# Reshaping a minibinder against a universal stress protein

A single tryptophan stands out in the site explored here, set on a helix beside a methionine. It belongs to the target, a nucleotide-binding universal stress protein of the UspA family from Ruania. All structures and binding effects described here were computed, and none was measured.

Target sequence: MIRMEMREYPWVGTPAERPLVVGVEPGQDARVLRTAAEIAQAQGTGVVAVWVDPTHVLVAPDSSGVPTATPVDPDGTDTPPTEDEREVRALVHGELAPSAVPWRFVSAVGEVARGLAHVAASYRGVMIVVGARRPGFSGWMNEVIGGSVAGHLAHTQDLPVLVVPLHGGASA

Starting binder, 72 residues: DEDEEERERRRARERMIRFLTRVIREYEKERRSPGPRKPRGYRVLRLPNADDDDDDLFIFSPNWSFDAWRRR

The two are predicted to dock like this:
Amino acid sequence: MIRMEMREYPWVGTPAERPLVVGVEPGQDARVLRTAAEIAQAQGTGVVAVWVDPTHVLVAPDSSGVPTATPVDPDGTDTPPTEDEREVRALVHGELAPSAVPWRFVSAVGEVARGLAHVAASYRGVMIVVGARRPGFSGWMNEVIGGSVAGHLAHTQDLPVLVVPLHGGASA
Amino acid sequence: DEDEEERERRRARERMIRFLTRVIREYEKERRSPGPRKPRGYRVLRLPNADDDDDDLFIFSPNWSFDAWRRR
């Protein structure tokens, strides 16, 4: 298969033409999605929330030694959702269902930055939004630039990338 | 005084959101222009975060100058 493996869930609301594309992950602070939804509302568009699973394609045993994900399979589009995918989908639904904007959840498999860029191109997105944990005082910008998904995206695709800071332990 | 603080935070967030939509619109204007550009790098714009004074938001802008909207 030469296509990116993706699972596209139904739109909630009228499909948006030029959406924000938001990278999400399990347990993520709601402020990334809320910020993206507010921008989308002000812009008159919607949100495509994307989780890229970097481990889904690889058969990697956990502590039990038995593969916990689907093995490498030529028809990966029929793979059932993992526990992490269900968790992220639920988080996205909880945050975006009360919003006024149309939205869709998409899960993809592969390298995170590459997957986000691919989905953003597929939907003709206008901005990519990601969260990044605050790594330390005064080092925040350097670590975002030096090794983050946002830094990788800045080198490999042409959309503006918004980075929303996340607090690791004091989420409210 | 507490109501005023909440109103000021709400206004600051509204300004932040309007600025971000303006960034989107300026990039869309430049993209619809003919003449593709090869990426040479990117610029980073820091934005005050209305939700937290210590945590700026960042915009990475490949190919385009963040100053494009200032020339108007």

In the starting model, the binder's first helix lay against the target's helix around Glu38 and reached across to Val126. Its second strand formed backbone hydrogen bonds with the target's Val161 and Val163. Each variant was compared with the baseline, the best design up to that point.

## 1. Arg13 to His and Phe58 to His

Introducing Arg13 to His and Phe58 to His was predicted to lower binding, so neither was kept. On the binder's helix, Arg13 had formed a salt bridge with target Glu38 and a hydrogen bond to Thr35; His13 reached only Glu38. On the second strand, Phe58 had rested against target Trp140, Met141 and Val163. His58 kept the backbone hydrogen bond but packed only on Met141, suggesting that a smaller, polar ring covered this greasy patch less well.

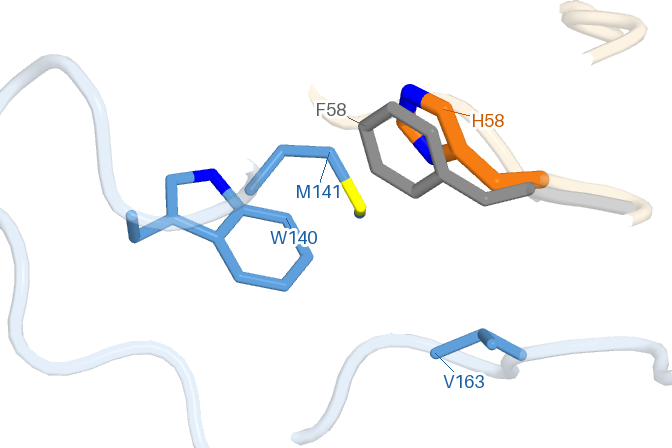
Phe58 to His, with the old side chain in gray, the new in orange, and target Trp140, Met141 and Val163 in blue. The close-ups each come from a single predicted structure, whose polar contacts are dashed; the text goes by what most predictions agree on, which may be fewer bonds.

## 2. Glu28 to Arg

With Glu28 to Arg installed, the design was a poorer predicted binder and was set aside. This helix position still touched target Val126, but its salt bridge with target Arg18 gave way to two neighbouring positive charges. Repulsion in place of attraction was the likely cost.

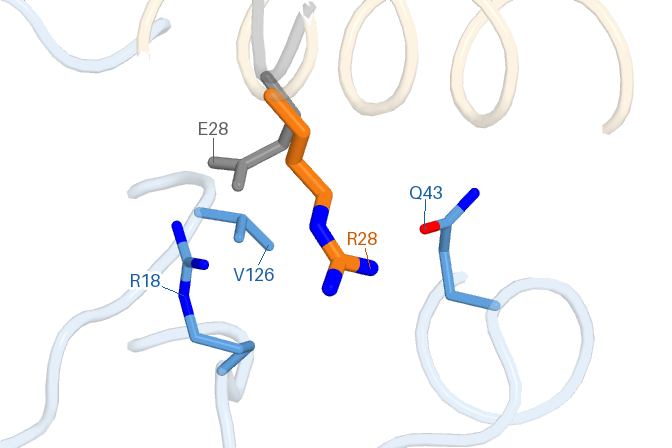
Glu28 to Arg beside target Arg18, Gln43 and Val126.

## 3. Ile24 to Leu and Phe58 to Trp

The variant with Ile24 to Leu and Phe58 to Trp, modelled on the target, seemed a weaker binder and was dropped. On the helix, Leu24 met target Gln43, Val126 and Met127, as isoleucine had. Trp58 kept target Trp140 and Met141 but lost its packing on Val163. Both replacements were hydrophobic, so shape probably mattered, though either could have been responsible.

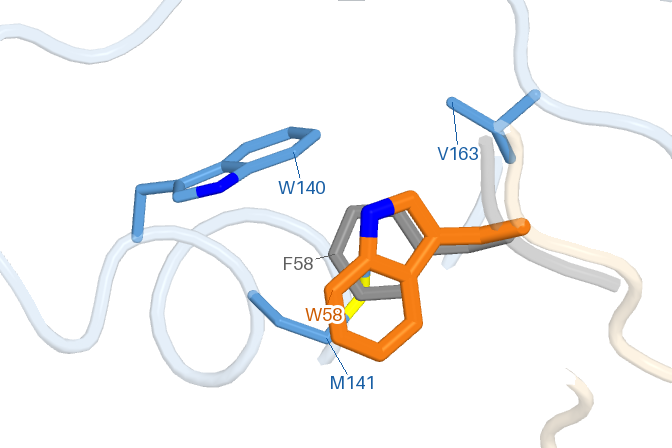
Phe58 to Trp beside target Trp140, Met141 and Val163.

## 4. Phe60 to Leu

Predicted binding with Phe60 to Leu held about level, and the baseline stayed. From the second strand, Phe60 had touched target Val144, Ile145, Ala150, Ala154 and Val163. Leucine retained just the alanines and the backbone hydrogen bond to Val161. A smaller hydrophobic side chain apparently sufficed.

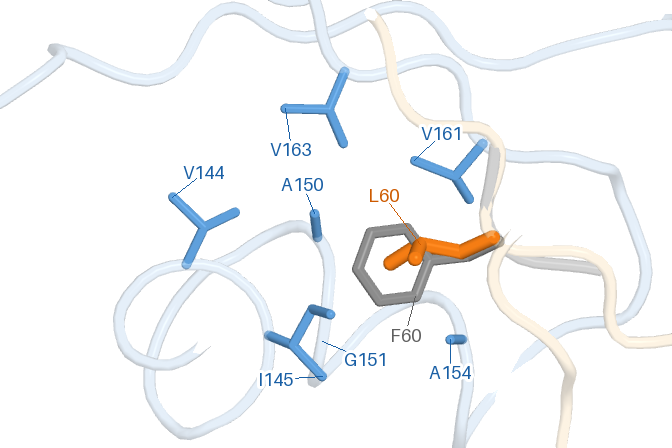
Phe60 to Leu among target residues including Val144, Ile145, Ala150 and Ala154.

## 5. Asp52 to Tyr

For the Asp52 to Tyr variant, expected binding was on par with the baseline's, and the change was not adopted. This loop residue gave up a hydrogen bond to target His167 and found no lasting partner. Water competes for such bonds, which may be why this one counted for little.

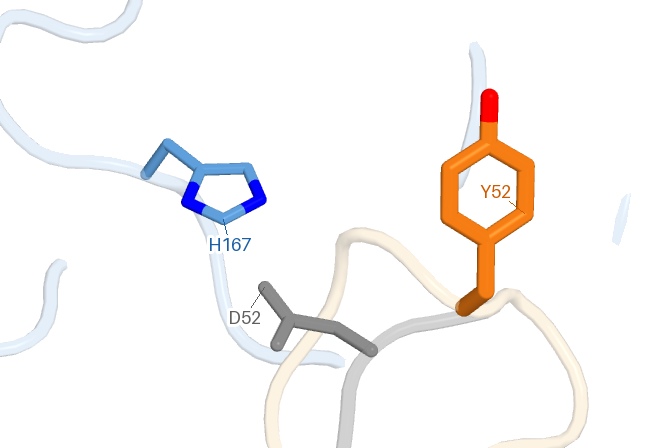
Asp52 to Tyr near target His167.

## 6. Arg13 to Glu

The binder bearing Arg13 to Glu was predicted to engage the target far less tightly than the baseline and was discarded. It could not be placed reliably, so its contacts were unknown. Arginine had paired with target Glu38, and a glutamate there would plausibly be repelled.

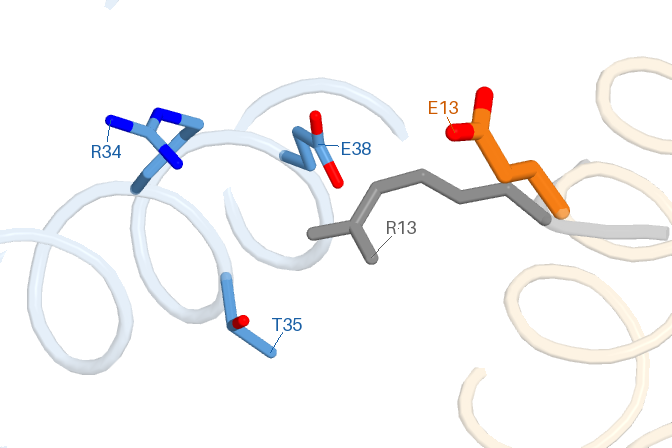
Arg13 to Glu with target Arg34, Thr35 and Glu38.

## 7. Ile24 to Met

Introducing Ile24 to Met sharply lowered computed binding, so isoleucine stayed. Methionine touched the same target residues, Gln43, Val126 and Met127, while the binder's first strand lost contact with target Ile145 and Met141. The contacts did not clearly explain so large a drop. Perhaps a flexible chain fitted less snugly than a compact, branched one.

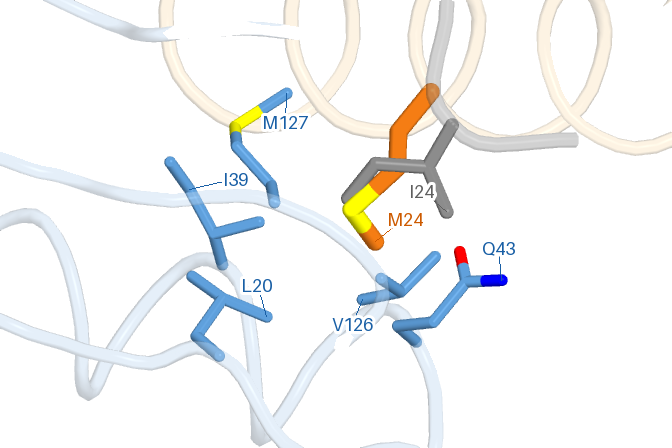
Ile24 to Met among target Leu20, Ile39, Gln43, Val126 and Met127.

## 8. Ile24 to Glu and Tyr27 to Ile

With Ile24 to Glu and Tyr27 to Ile installed, the design was a far inferior binder in the predictions and went no further. No trustworthy arrangement of the complex emerged. Burying a charge in Ile24's largely nonpolar surroundings would be costly, though removing the Tyr27 ring from target Pro160 may also have contributed.

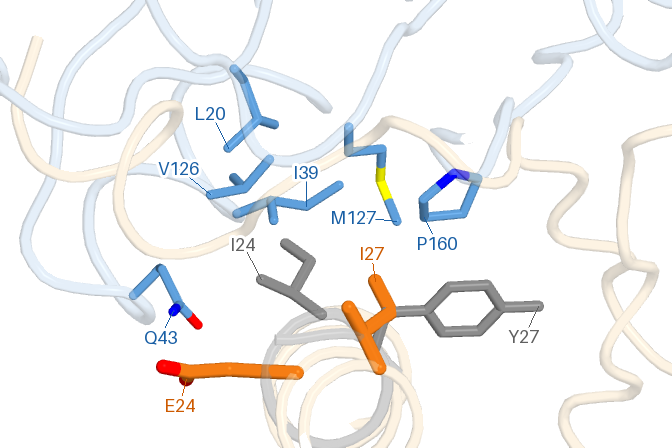
Ile24 to Glu and Tyr27 to Ile, laid onto the baseline's pose, near target Val126, Met127 and Pro160.

## 9. Arg25 to Phe and Glu28 to Thr

Modelled in the complex, the variant with Arg25 to Phe and Glu28 to Thr appeared much weaker and was not kept. On the helix, Arg25 had only grazed target Ala42 and Gln43, and phenylalanine made no consistent contact. Short, neutral Thr28 lost the salt bridge to target Arg18 and scarcely reached Val126. This echoed variant 2, although the two changes were not separated.

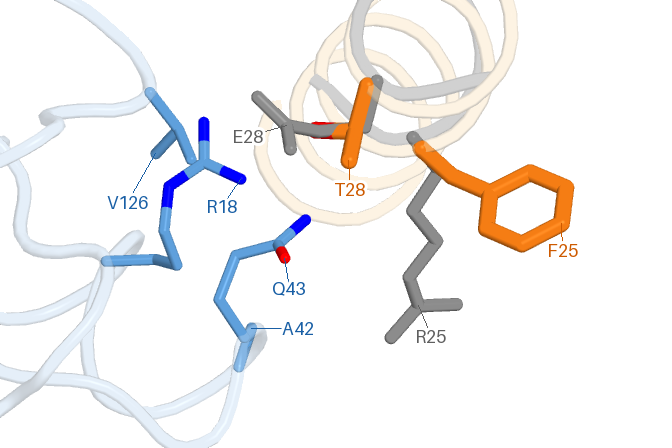
Glu28 to Thr and Arg25 to Phe with target Arg18, Ala42, Gln43 and Val126.

## 10. Ile24 to Trp

Predicted binding with Ile24 to Trp worsened greatly, leaving the baseline in place. The model gave no dependable placement. The space isoleucine had filled between target Gln43, Val126 and Met127 was probably too small for a double ring.

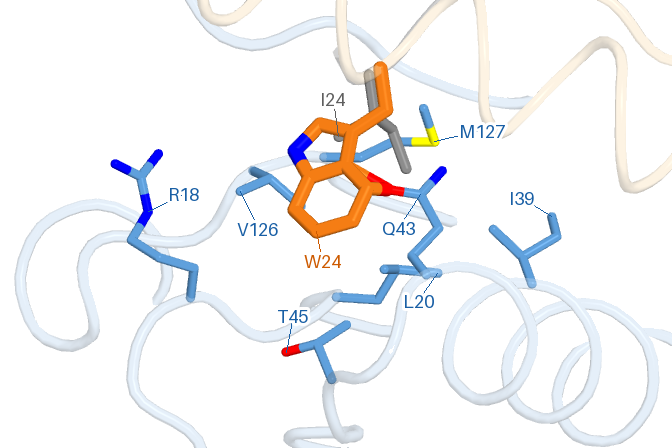
Ile24 to Trp among target residues including Ile39, Gln43, Val126 and Met127.

## 11. Arg13 to His and Phe60 to Leu

For the variant combining Arg13 to His and Phe60 to Leu, expected binding roughly matched the baseline's, and neither was adopted. His13 replaced the salt bridge to target Glu38 with a hydrogen bond, and Leu60 touched target Ile145, Ala150 and Ala154. Since Leu60 alone had been neutral, His13 seemed tolerated too, pointing to Phe58 to His as the likelier problem in variant 1.

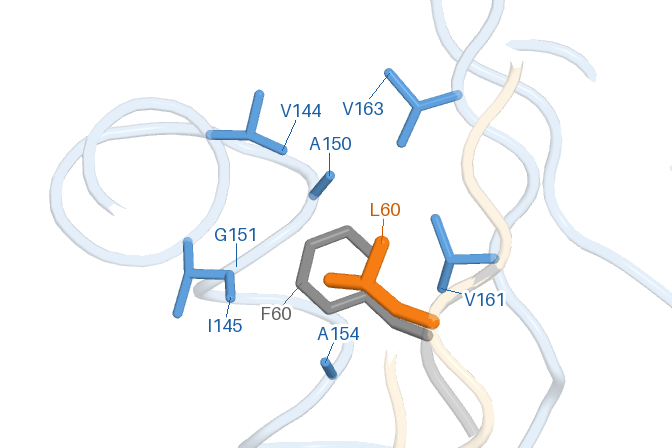
Phe60 to Leu with target residues including Ile145, Ala150, Ala154 and Val161.

## 12. Thr21 to Val and Tyr42 to Phe

The binder bearing Thr21 to Val and Tyr42 to Phe was predicted to engage the target more tightly, and it became the baseline. On the helix, Val21 kept threonine's contacts with target Ala42 and Gln43. On the first strand, Phe42 kept target Ala154 and His155 and added Ile145. Each change removed a hydroxyl while largely preserving shape, which may have made burial easier, but neither was tested alone.

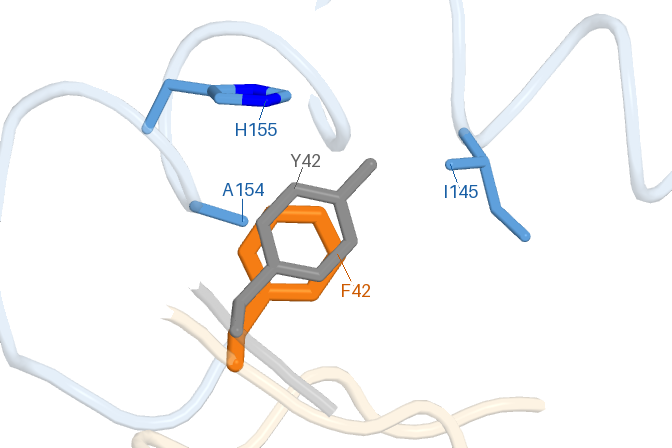
Tyr42 to Phe beside target Ile145, Ala154 and His155.

## 13. Val21 to Leu and Ile24 to Leu

Introducing Val21 to Leu and Ile24 to Leu lowered modelled binding, and both were dropped. The leucines kept their predecessors' partners, but binder Glu28 slipped off target Val126, and binder Leu57 off target Pro165. Leucine branches farther from the backbone than valine or isoleucine, which may have shifted how the helix sat.

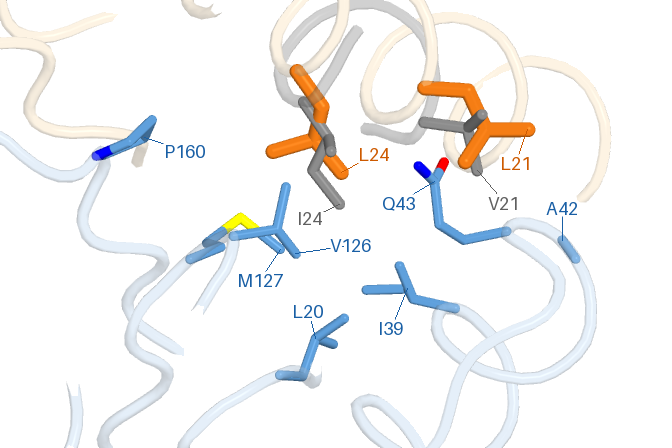
Val21 to Leu and Ile24 to Leu near target Ala42, Gln43, Val126 and Met127.

## 14. Ser61 to Val

With Ser61 to Val installed, the design was a superior predicted binder and became the baseline. Neither residue made a lasting target contact, so contacts did not explain the gain. Valine favors strand conformations and may have steadied the second strand in the shape that paired with the target.

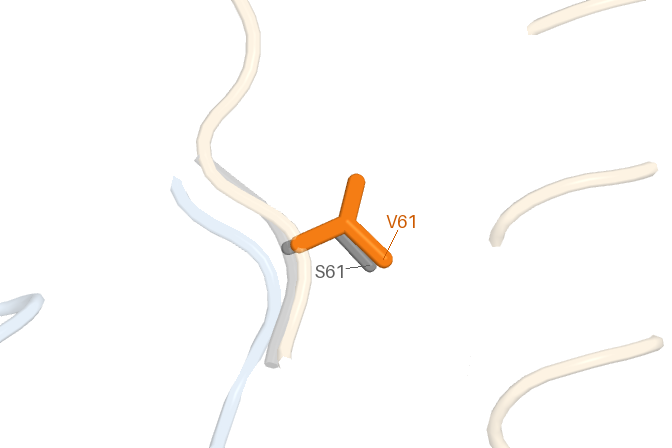
Ser61 to Val, with no target residue near enough to draw.

## 15. Arg13 to His and Lys38 to Arg

The variant with Arg13 to His and Lys38 to Arg seemed no different as a binder when modelled, so the baseline stood. His13 again traded the salt bridge with target Glu38 for a hydrogen bond. In a binder loop, Arg38 formed a salt bridge with target Asp158, where lysine had lacked a steady partner. The added pairing brought no evident net gain.

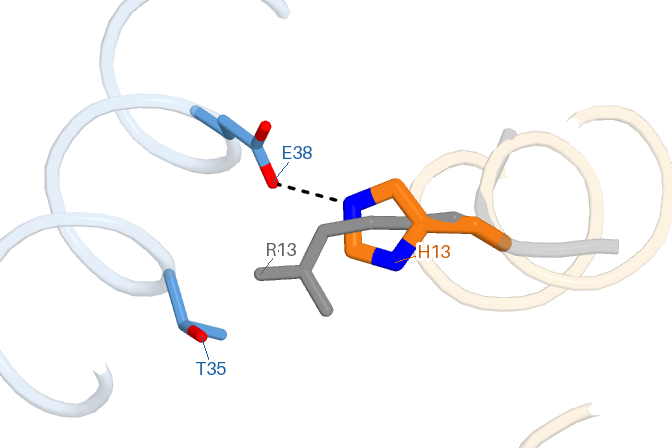
Arg13 to His beside target Thr35 and Glu38.

## 16. Phe58 to Glu and Ile59 to Met

Computed binding with Phe58 to Glu and Ile59 to Met worsened, and neither was kept. Glu58 preserved the backbone hydrogen bond to target Val163 but lost Trp140 and Met141. Next along the strand, Met59 kept target Leu162 but lost Pro160. A carboxylate probably suited the nonpolar patch poorly, though methionine may have shared the cost.

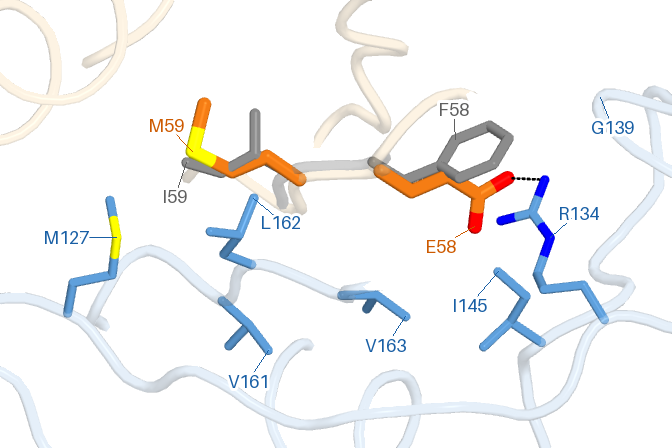
Phe58 to Glu and Ile59 to Met near target Val161, Leu162 and Val163.

## What the target wanted

The best design was variant 14, carrying Thr21 to Val, Tyr42 to Phe and Ser61 to Val. Its interface was modelled with confidence, and its predicted binding was far better than the starting design's.

Final sequence: DEDEEERERRRARERMIRFLVRVIREYEKERRSPGPRKPRGFRVLRLPNADDDDDDLFIFVPNWSFDAWRRR

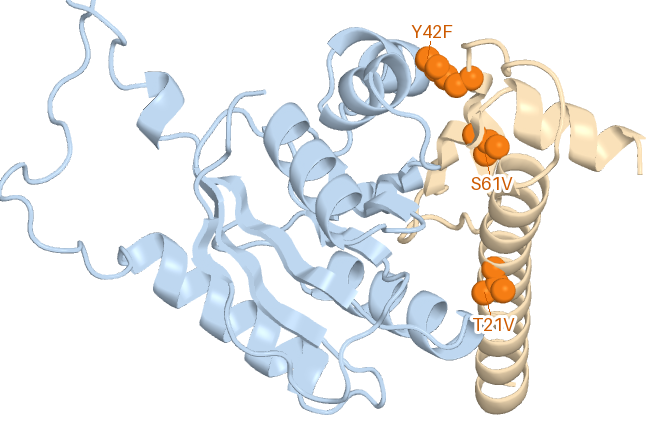
The final complex, with the target in pale blue, the binder in pale orange and the changed side chains as orange spheres.

Along the binder's helix, the predictions favored isoleucine at 24, against target Val126 and Met127. Every variant that replaced it fared worse, whether with leucine, methionine, tryptophan or glutamate. They also favored glutamate at 28 opposite target Arg18, and arginine or histidine at 13 opposite target Glu38. Matching the target's charge was unfavorable at both positions.

Along the second strand, the favored designs combined backbone pairing with hydrophobic side chains. Phenylalanine at 58 covered target Trp140 and Met141, and variants with histidine, tryptophan or glutamate there all lost ground, though each carried a second change. Position 60 accepted either phenylalanine or leucine. Beyond preserving these features, the predictions favored small changes from hydroxyl-bearing to nonpolar side chains: valine at 21 together with phenylalanine at 42, and a strand-forming valine at 61.